Side chains at the interface of a minibinder and muconolactone Delta-isomerase

The target is bacterial muconolactone Delta-isomerase: MEFLVNIEIALPDGLDPHQVDRLRAAERQRAAELAQAGVLVRLWRVPGRWANWGLWRTRGEPDLQRALTSLPMYQYMSVQIHPLHPHPNDPAQTA

The starting design is a minibinder of 78 residues: SSDDEEDRAEVARAAREYQRAKRKADESQRKLMRALEREPGGEMSEEGRDLYRQYNEKQRELRKARRELNKALRKAAQ

In silico complex, binder last:
């Protein structure tokens, strides 16, 4: 099952740059693991914002929630989840 | 009445301050994101760290300006 997920990041005041560097490195590592597992399929940065859109693939929303909460920055994220179904006119579907 | 006009003027001032703070916050965020995108891995550069501090300052100012606008709007609605 696929989901289009919008994430905006707002770090709390008081995180120094070194703490931010560590969070970013941990986030990158976890995102790479999710990508290798086929869970995080695509990721796009929103220009000029600390935000992204992602295409996620899991068995269902409970598995998606587990994957999202495993992200080191999850507590600082505003997350919007949009479930998607296959469309017969999807150009990525070749018969 | 003069009270209604004062309320409207207060809302107008708070809205202008909010828009100014929003423009500054948007600019600071754009600068920060451009710097971080040039350094996709590793530690922030000195420029990146300076932009991160500026971003935090502008975000605090924006939140304050938003609170003041919301306060003025609630007062005007009473």
């Amino acid at each position: 099952m696929e989901f289009l997920v919008n994430i905006e990041i707002a770090l709390p005041d008081g995180l120094d740059p070194h703490q931010v560097d560590r969070l970013r490195a941990a986030e990158r590592q976890r995102a790479a693991e999710l990508a290798q597992a086929g869970v995080l399929v695509r990721l796009w940065r929103v220009p000029g914002r600390w935000a992204n859109w992602g295409l996620w693939r899991t068995r269902g929303e409970p598995d998606l929630q587990r994957a999202l909460t495993s992200l080191p920055m999850y507590q600082y994220m505003s997350v919007q989840i949009h479930p998607l179904h296959p469309h017969p006119n999807d150009p990525a579907q070749t018969a | 009445s003069s009270d209604d006009e004062e309320d409207r003027a207060e809302v107008a001032r708070a809205a202008r301050e909010y828009q100014r703070a929003k423009r500054k916050a948007d600019e600071s965020q754009r600068k920060l994101m451009r710097a971080l995108e040039r350094e996709p891995g590793g530690e922030m550069s000195e420029e990146g760290r300076d932009l991160y501090r500026q971003y935090n300052e502008k975000q605090r100012e924006l939140r304050k300006a938003r609170r003041e606008l919301n306060k003025a709007l609630r007062k005007a609605a009473q």

The site on the target includes a loop running from L11 to D16, a helix bearing P17, V20, D21, R24 and R28, and a strand residue, R45, followed by the loop of G48, R49 and W50. The binder meets it with helix 1, helix 2 and the loop between them. All structures and binding effects described here are computed, and none has been measured. Each trial mutates the parent sequence, meaning the best design so far, and is compared with it.

Trial 1 makes Y52L in helix 2, where the tyrosine lies against target V20 and hydrogen bonds to the backbone of target L15. The predicted result is a decrease in binding, and the parent stays. The variant cannot be placed reliably on the target. Leucine is shorter and has no hydroxyl, so it probably gives up both reach and the hydrogen bond.

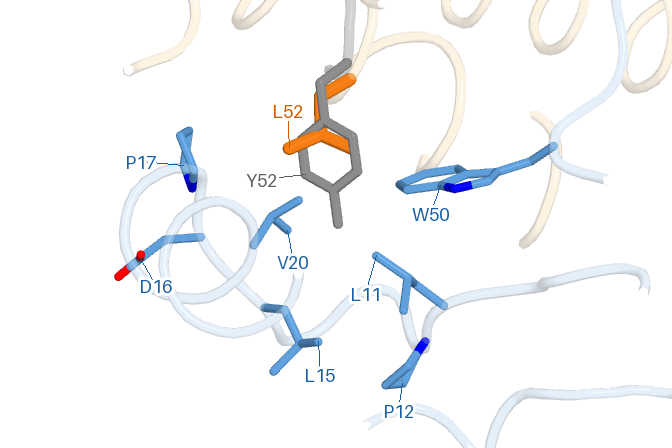
Y52L near target L15, P17 and V20, with the old side chain gray, the new one orange and target residues blue. Only one of the repeated predictions is pictured each time, with dashes for its possible hydrogen bonds; the text goes by what most predictions agree on, which may be fewer bonds.

Trial 2 combines L36D with Y52F. L36, in helix 1, rests on target R24 and W50, while Y52 meets target L15 and V20. The variant is predicted to underperform the parent sequence and is set aside, with no dependable pose. Phenylalanine keeps the ring without the hydroxyl, and aspartate puts a charge into a nonpolar contact. Either could be responsible.

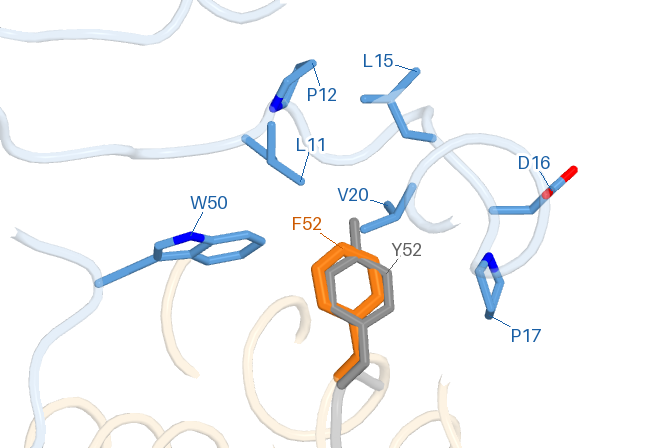
Y52F beside target L15, P17 and V20.

Trial 3 makes M33A and R38K in helix 1. M33 lies across target G48, R49 and W50, whereas R38 has no regular partner. In the model the pair seems to hurt, and it is dropped. The new contacts are uncertain. Alanine plausibly leaves a gap where methionine covered the target loop, although M33A is not tested alone.

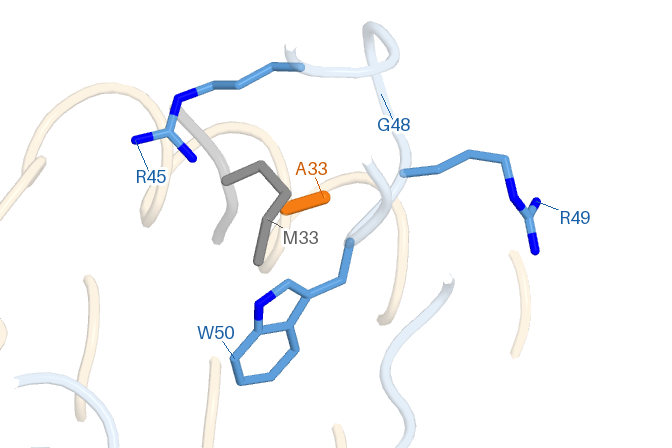
M33A with target R45, G48, R49 and W50.

Trial 4 pairs E37R with G42K. E37, in helix 1, forms a salt bridge with target R45, and the loop residue G42 grazes target D21, R24 and R28. Modeling suggests that the binder loses affinity, so the parent stands. No clear binding arrangement emerges. Both mutations add positive charge near target arginines, making repulsion a likely cause.

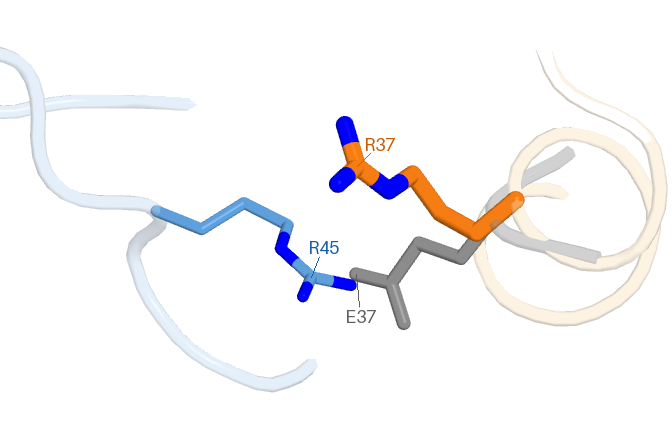
E37R opposite target R45.

Trial 5 makes Q29K and E39S. Q29, in helix 1, leans on target R49, and E39, in the loop, only brushes target R24. This variant is expected to be a weaker binder than the parent sequence and is not kept. Its placement is uncertain, but the lysine may repel target R49, and the serine removes a negative charge near target R24.

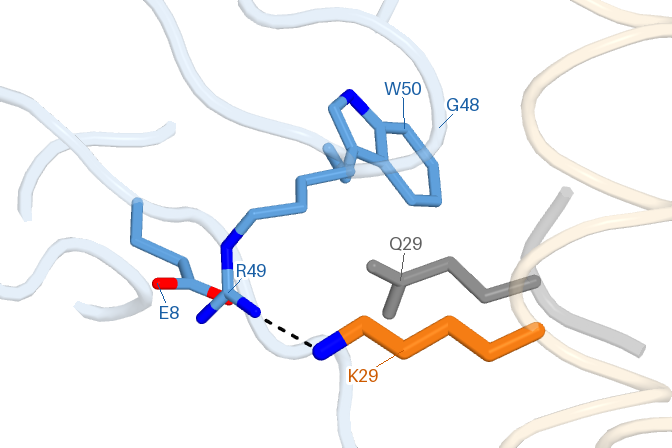
Q29K near target E8, G48, R49 and W50.

Trial 6 makes L36Q alone, replacing the leucine that lies on target R24 and W50. The computed effect is a drop in binding, and the parent is unchanged. The model finds no trustworthy pose. A polar amide probably suits the tryptophan ring and the hydrocarbon stem of the arginine less well than leucine does.

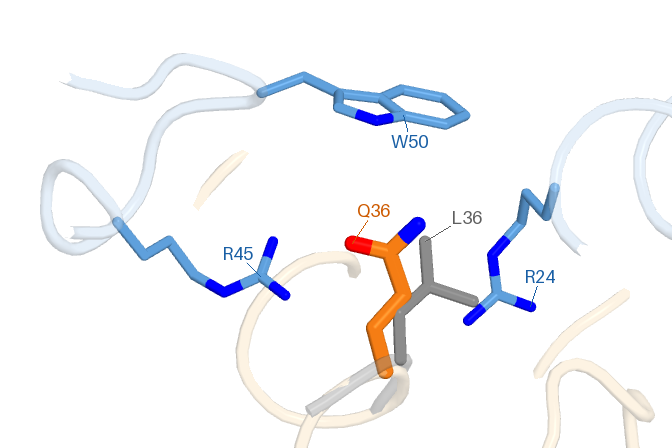
L36Q laid onto the earlier design's pose, with target R24, R45 and W50.

Trial 7 makes Q29E, changing the glutamine that rests against target R49. The variant is predicted to outperform the parent sequence and replaces it. E29 keeps that packing, adds a salt bridge to target R49 and hydrogen bonds to the backbone of target W50. Glutamate has nearly the shape of glutamine, so complementary charge is the likely benefit, consistent with the result for the lysine variant.

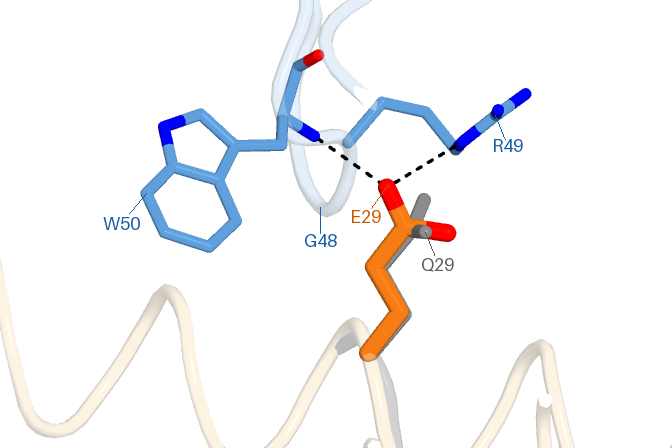
Q29E beside target G48, R49 and W50.

Trial 8 combines E43K with Y52M. E43, in the loop, touches target D21, and Y52 meets target P17 and V20 while bonding to the target's L15 backbone. The change seems to hurt predicted binding severely and is discarded. No reliable pose is available. Methionine lacks both ring and hydroxyl, which fits the earlier losses at position 52, but the charge reversal may contribute.

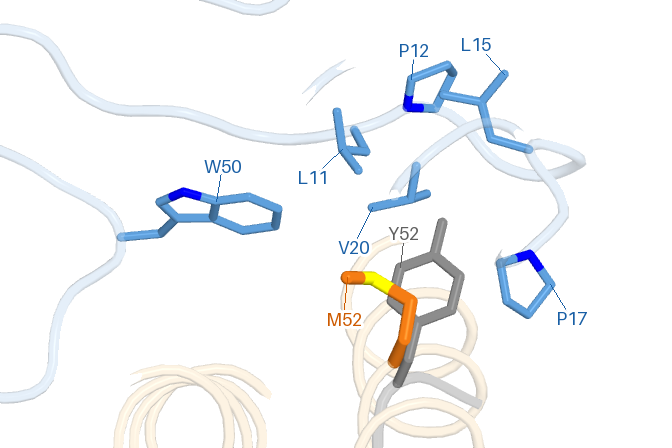
Y52M near target L15, P17 and V20.

Trial 9 makes L36V and Y55F. L36 contacts target R24 and W50, and Y55 reaches the same tryptophan from helix 2. Modeling suggests a large loss of affinity, and the parent remains. The new contacts cannot be assigned. Valine is shorter than leucine and less suited to a helix, while phenylalanine removes a hydroxyl; the trial cannot separate these effects.

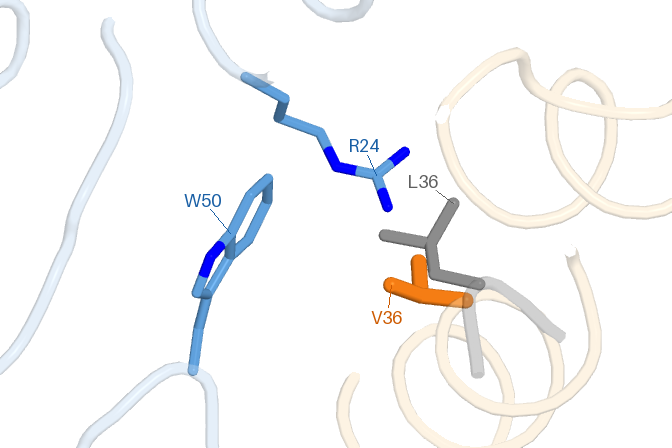
L36V with target R24 and W50.

Trial 10 makes G41E and E43N in the loop, where G41 skims target R28 and E43 lies against target D21. The variant is predicted to bind about as well as the parent sequence, which is retained. E41 only grazes target R28, and N43 has little contact with target D21. The packing of E43 therefore appears dispensable, unless the mutations offset each other.

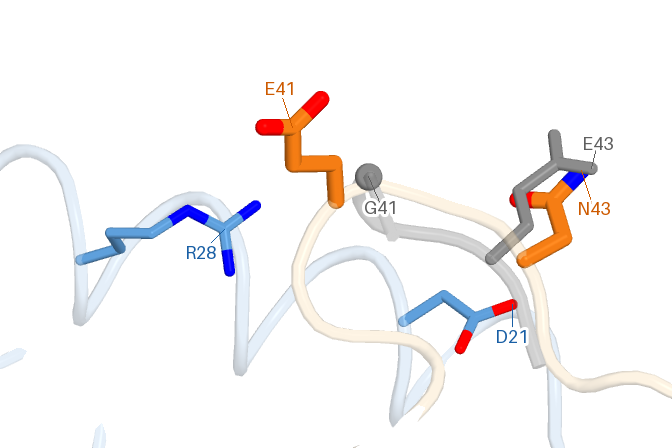
E43N and G41E with target D21 and R28.

Trial 11 pairs E43D with M44E. Both loop residues touch target D21; M44 also hydrogen bonds to it through the backbone and covers target P17 and V20. The prediction is a steep decrease in binding, and the pair is rejected. The variant has no settled pose. Glutamate would put charge on a nonpolar patch beside an aspartate, so M44E is the likelier cause, though it is not isolated.

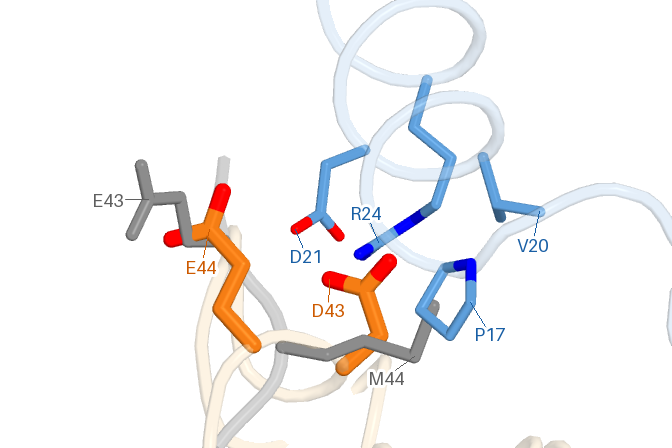
M44E and E43D laid onto the earlier design's pose, with target P17, V20, D21 and R24.

Trial 12 makes R49K and N56A in helix 2. The binder's own R49 rests on target P17, and N56 has no lasting target contact. In the model the variant outperforms the parent sequence, so both mutations join Q29E. K49 still rests on target P17, and A56 gains no partner. The contacts do not explain the gain, although alanine may stabilize the helix.

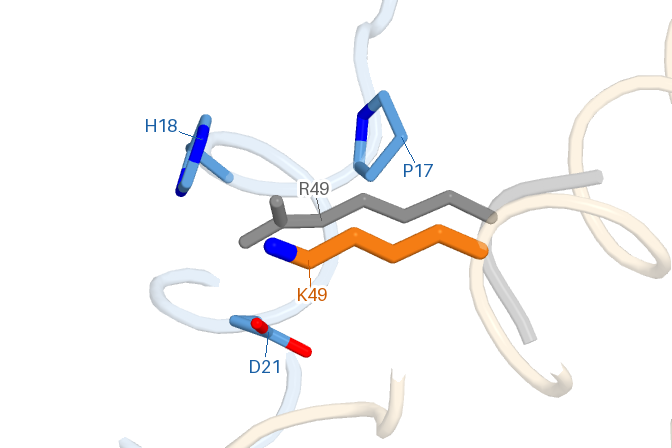
Binder mutation R49K near target P17, H18 and D21.

Trial 13 makes E37L, replacing the glutamate that lies against target R45 in a salt bridge. The mutation seems to hurt greatly in the prediction and is not kept. The variant cannot be positioned with confidence. Leucine can pack but cannot pair with a charge, and together with the arginine variant this suggests that position 37 needs its acid.

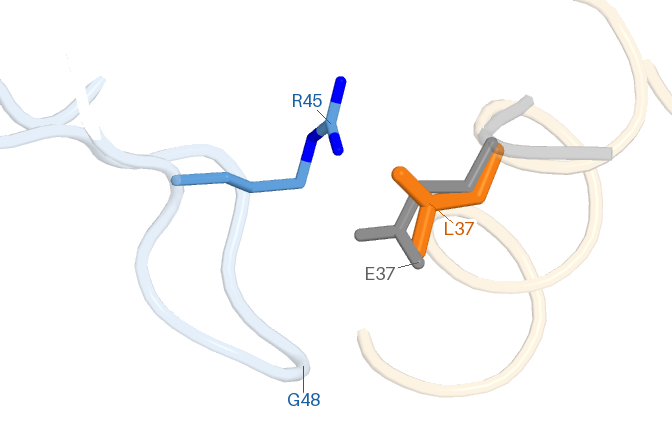
E37L beside target R45 and G48.

Trial 14 makes S28T and E29Q in helix 1. S28 has no regular target contact, while E29 pairs with target R49 and bonds to the target's W50 backbone. Modeling suggests that affinity falls, so the parent stays. Q29 keeps the packing and the hydrogen bond but lacks the salt bridge, and binder R30 loses contact with target G48. Charge again seems to matter at position 29, though S28T may play a part.

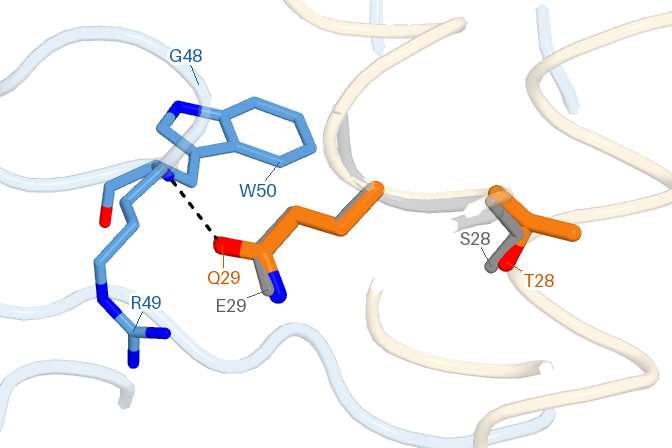
E29Q and S28T with target G48, R49 and W50.

Trial 15 combines M44N with Y52H. Both original residues cover target P17 and V20, with M44 also bonding to target D21 and Y52 to target L15. The variant is expected to be a far weaker binder than the parent sequence and is dropped. It adopts a different pose, in which neither new residue holds a target contact. The smaller, polar side chains probably cannot anchor the binder on this nonpolar patch.

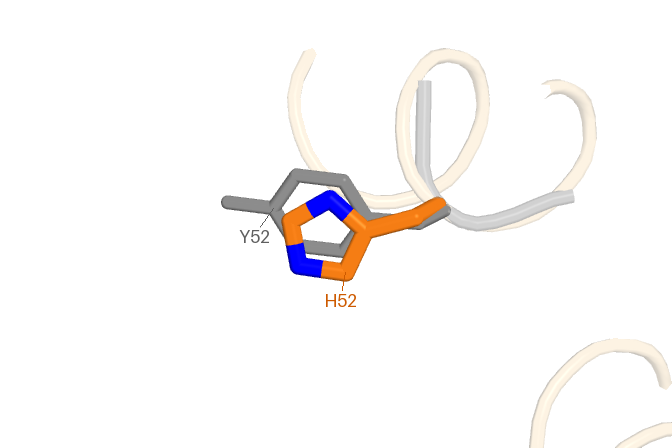
Y52H with the old binder laid onto the new pose and no target residue close enough to draw.

Trial 16 makes R34E in helix 1 and Q59H in helix 2, where neither original residue consistently touches the target. The predicted result is an increase in binding, and both mutations are kept. The new residues also lack partners, but binder Y55 gains a hydrogen bond to the backbone of target L11, and binder R60 regains a salt bridge with target D13. The effect may be indirect, through overall charge or a small shift in fit, and neither mutation can be credited alone.

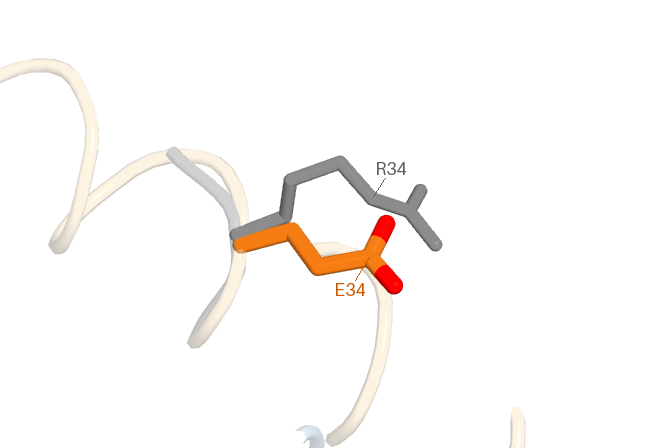
R34E, with no target residue near enough to be shown.

The best design carries Q29E, R34E, R49K, N56A and Q59H. Its interface is modeled with confidence, and it is predicted to bind far better than the start. Its sequence is: SSDDEEDRAEVARAAREYQRAKRKADESERKLMEALEREPGGEMSEEGKDLYRQYAEKHRELRKARRELNKALRKAAQ

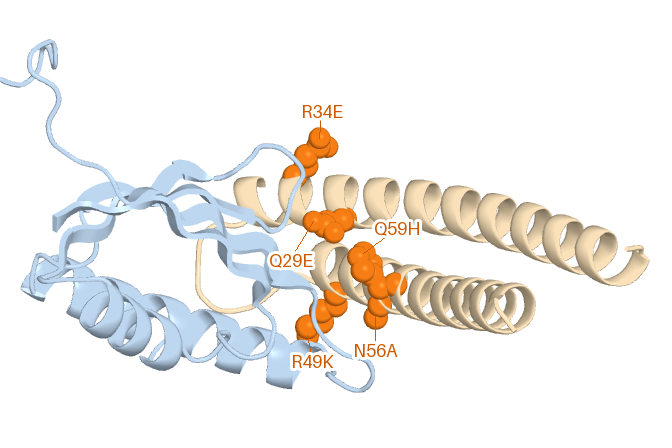
The final complex, with the target pale blue, the binder pale orange and side chains that differ from the start as orange spheres.

The predictions favor a binder that answers the target's charges. On helix 1, acidic E29 and D26 pair with target R49, and E37 pairs with target R45. On helix 2, basic R60 and R63 pair with target D13. Of these binder positions, only 29 and 37 are tested by mutation.

They also favor substantial nonpolar side chains: binder L32 and M33 around target W50, L36 on target R24, and M44 on target P17 and V20. Tyrosine suits binder positions 52 and 55, where it combines packing with a hydrogen bond to the target backbone. Binder loop positions 41 and 43 appear to allow some variation. The changes to avoid, as modeled, are removing or reversing the negative charge at binder position 29 or 37, putting short or polar residues at 33, 36 or 44, and replacing the tyrosine at 52.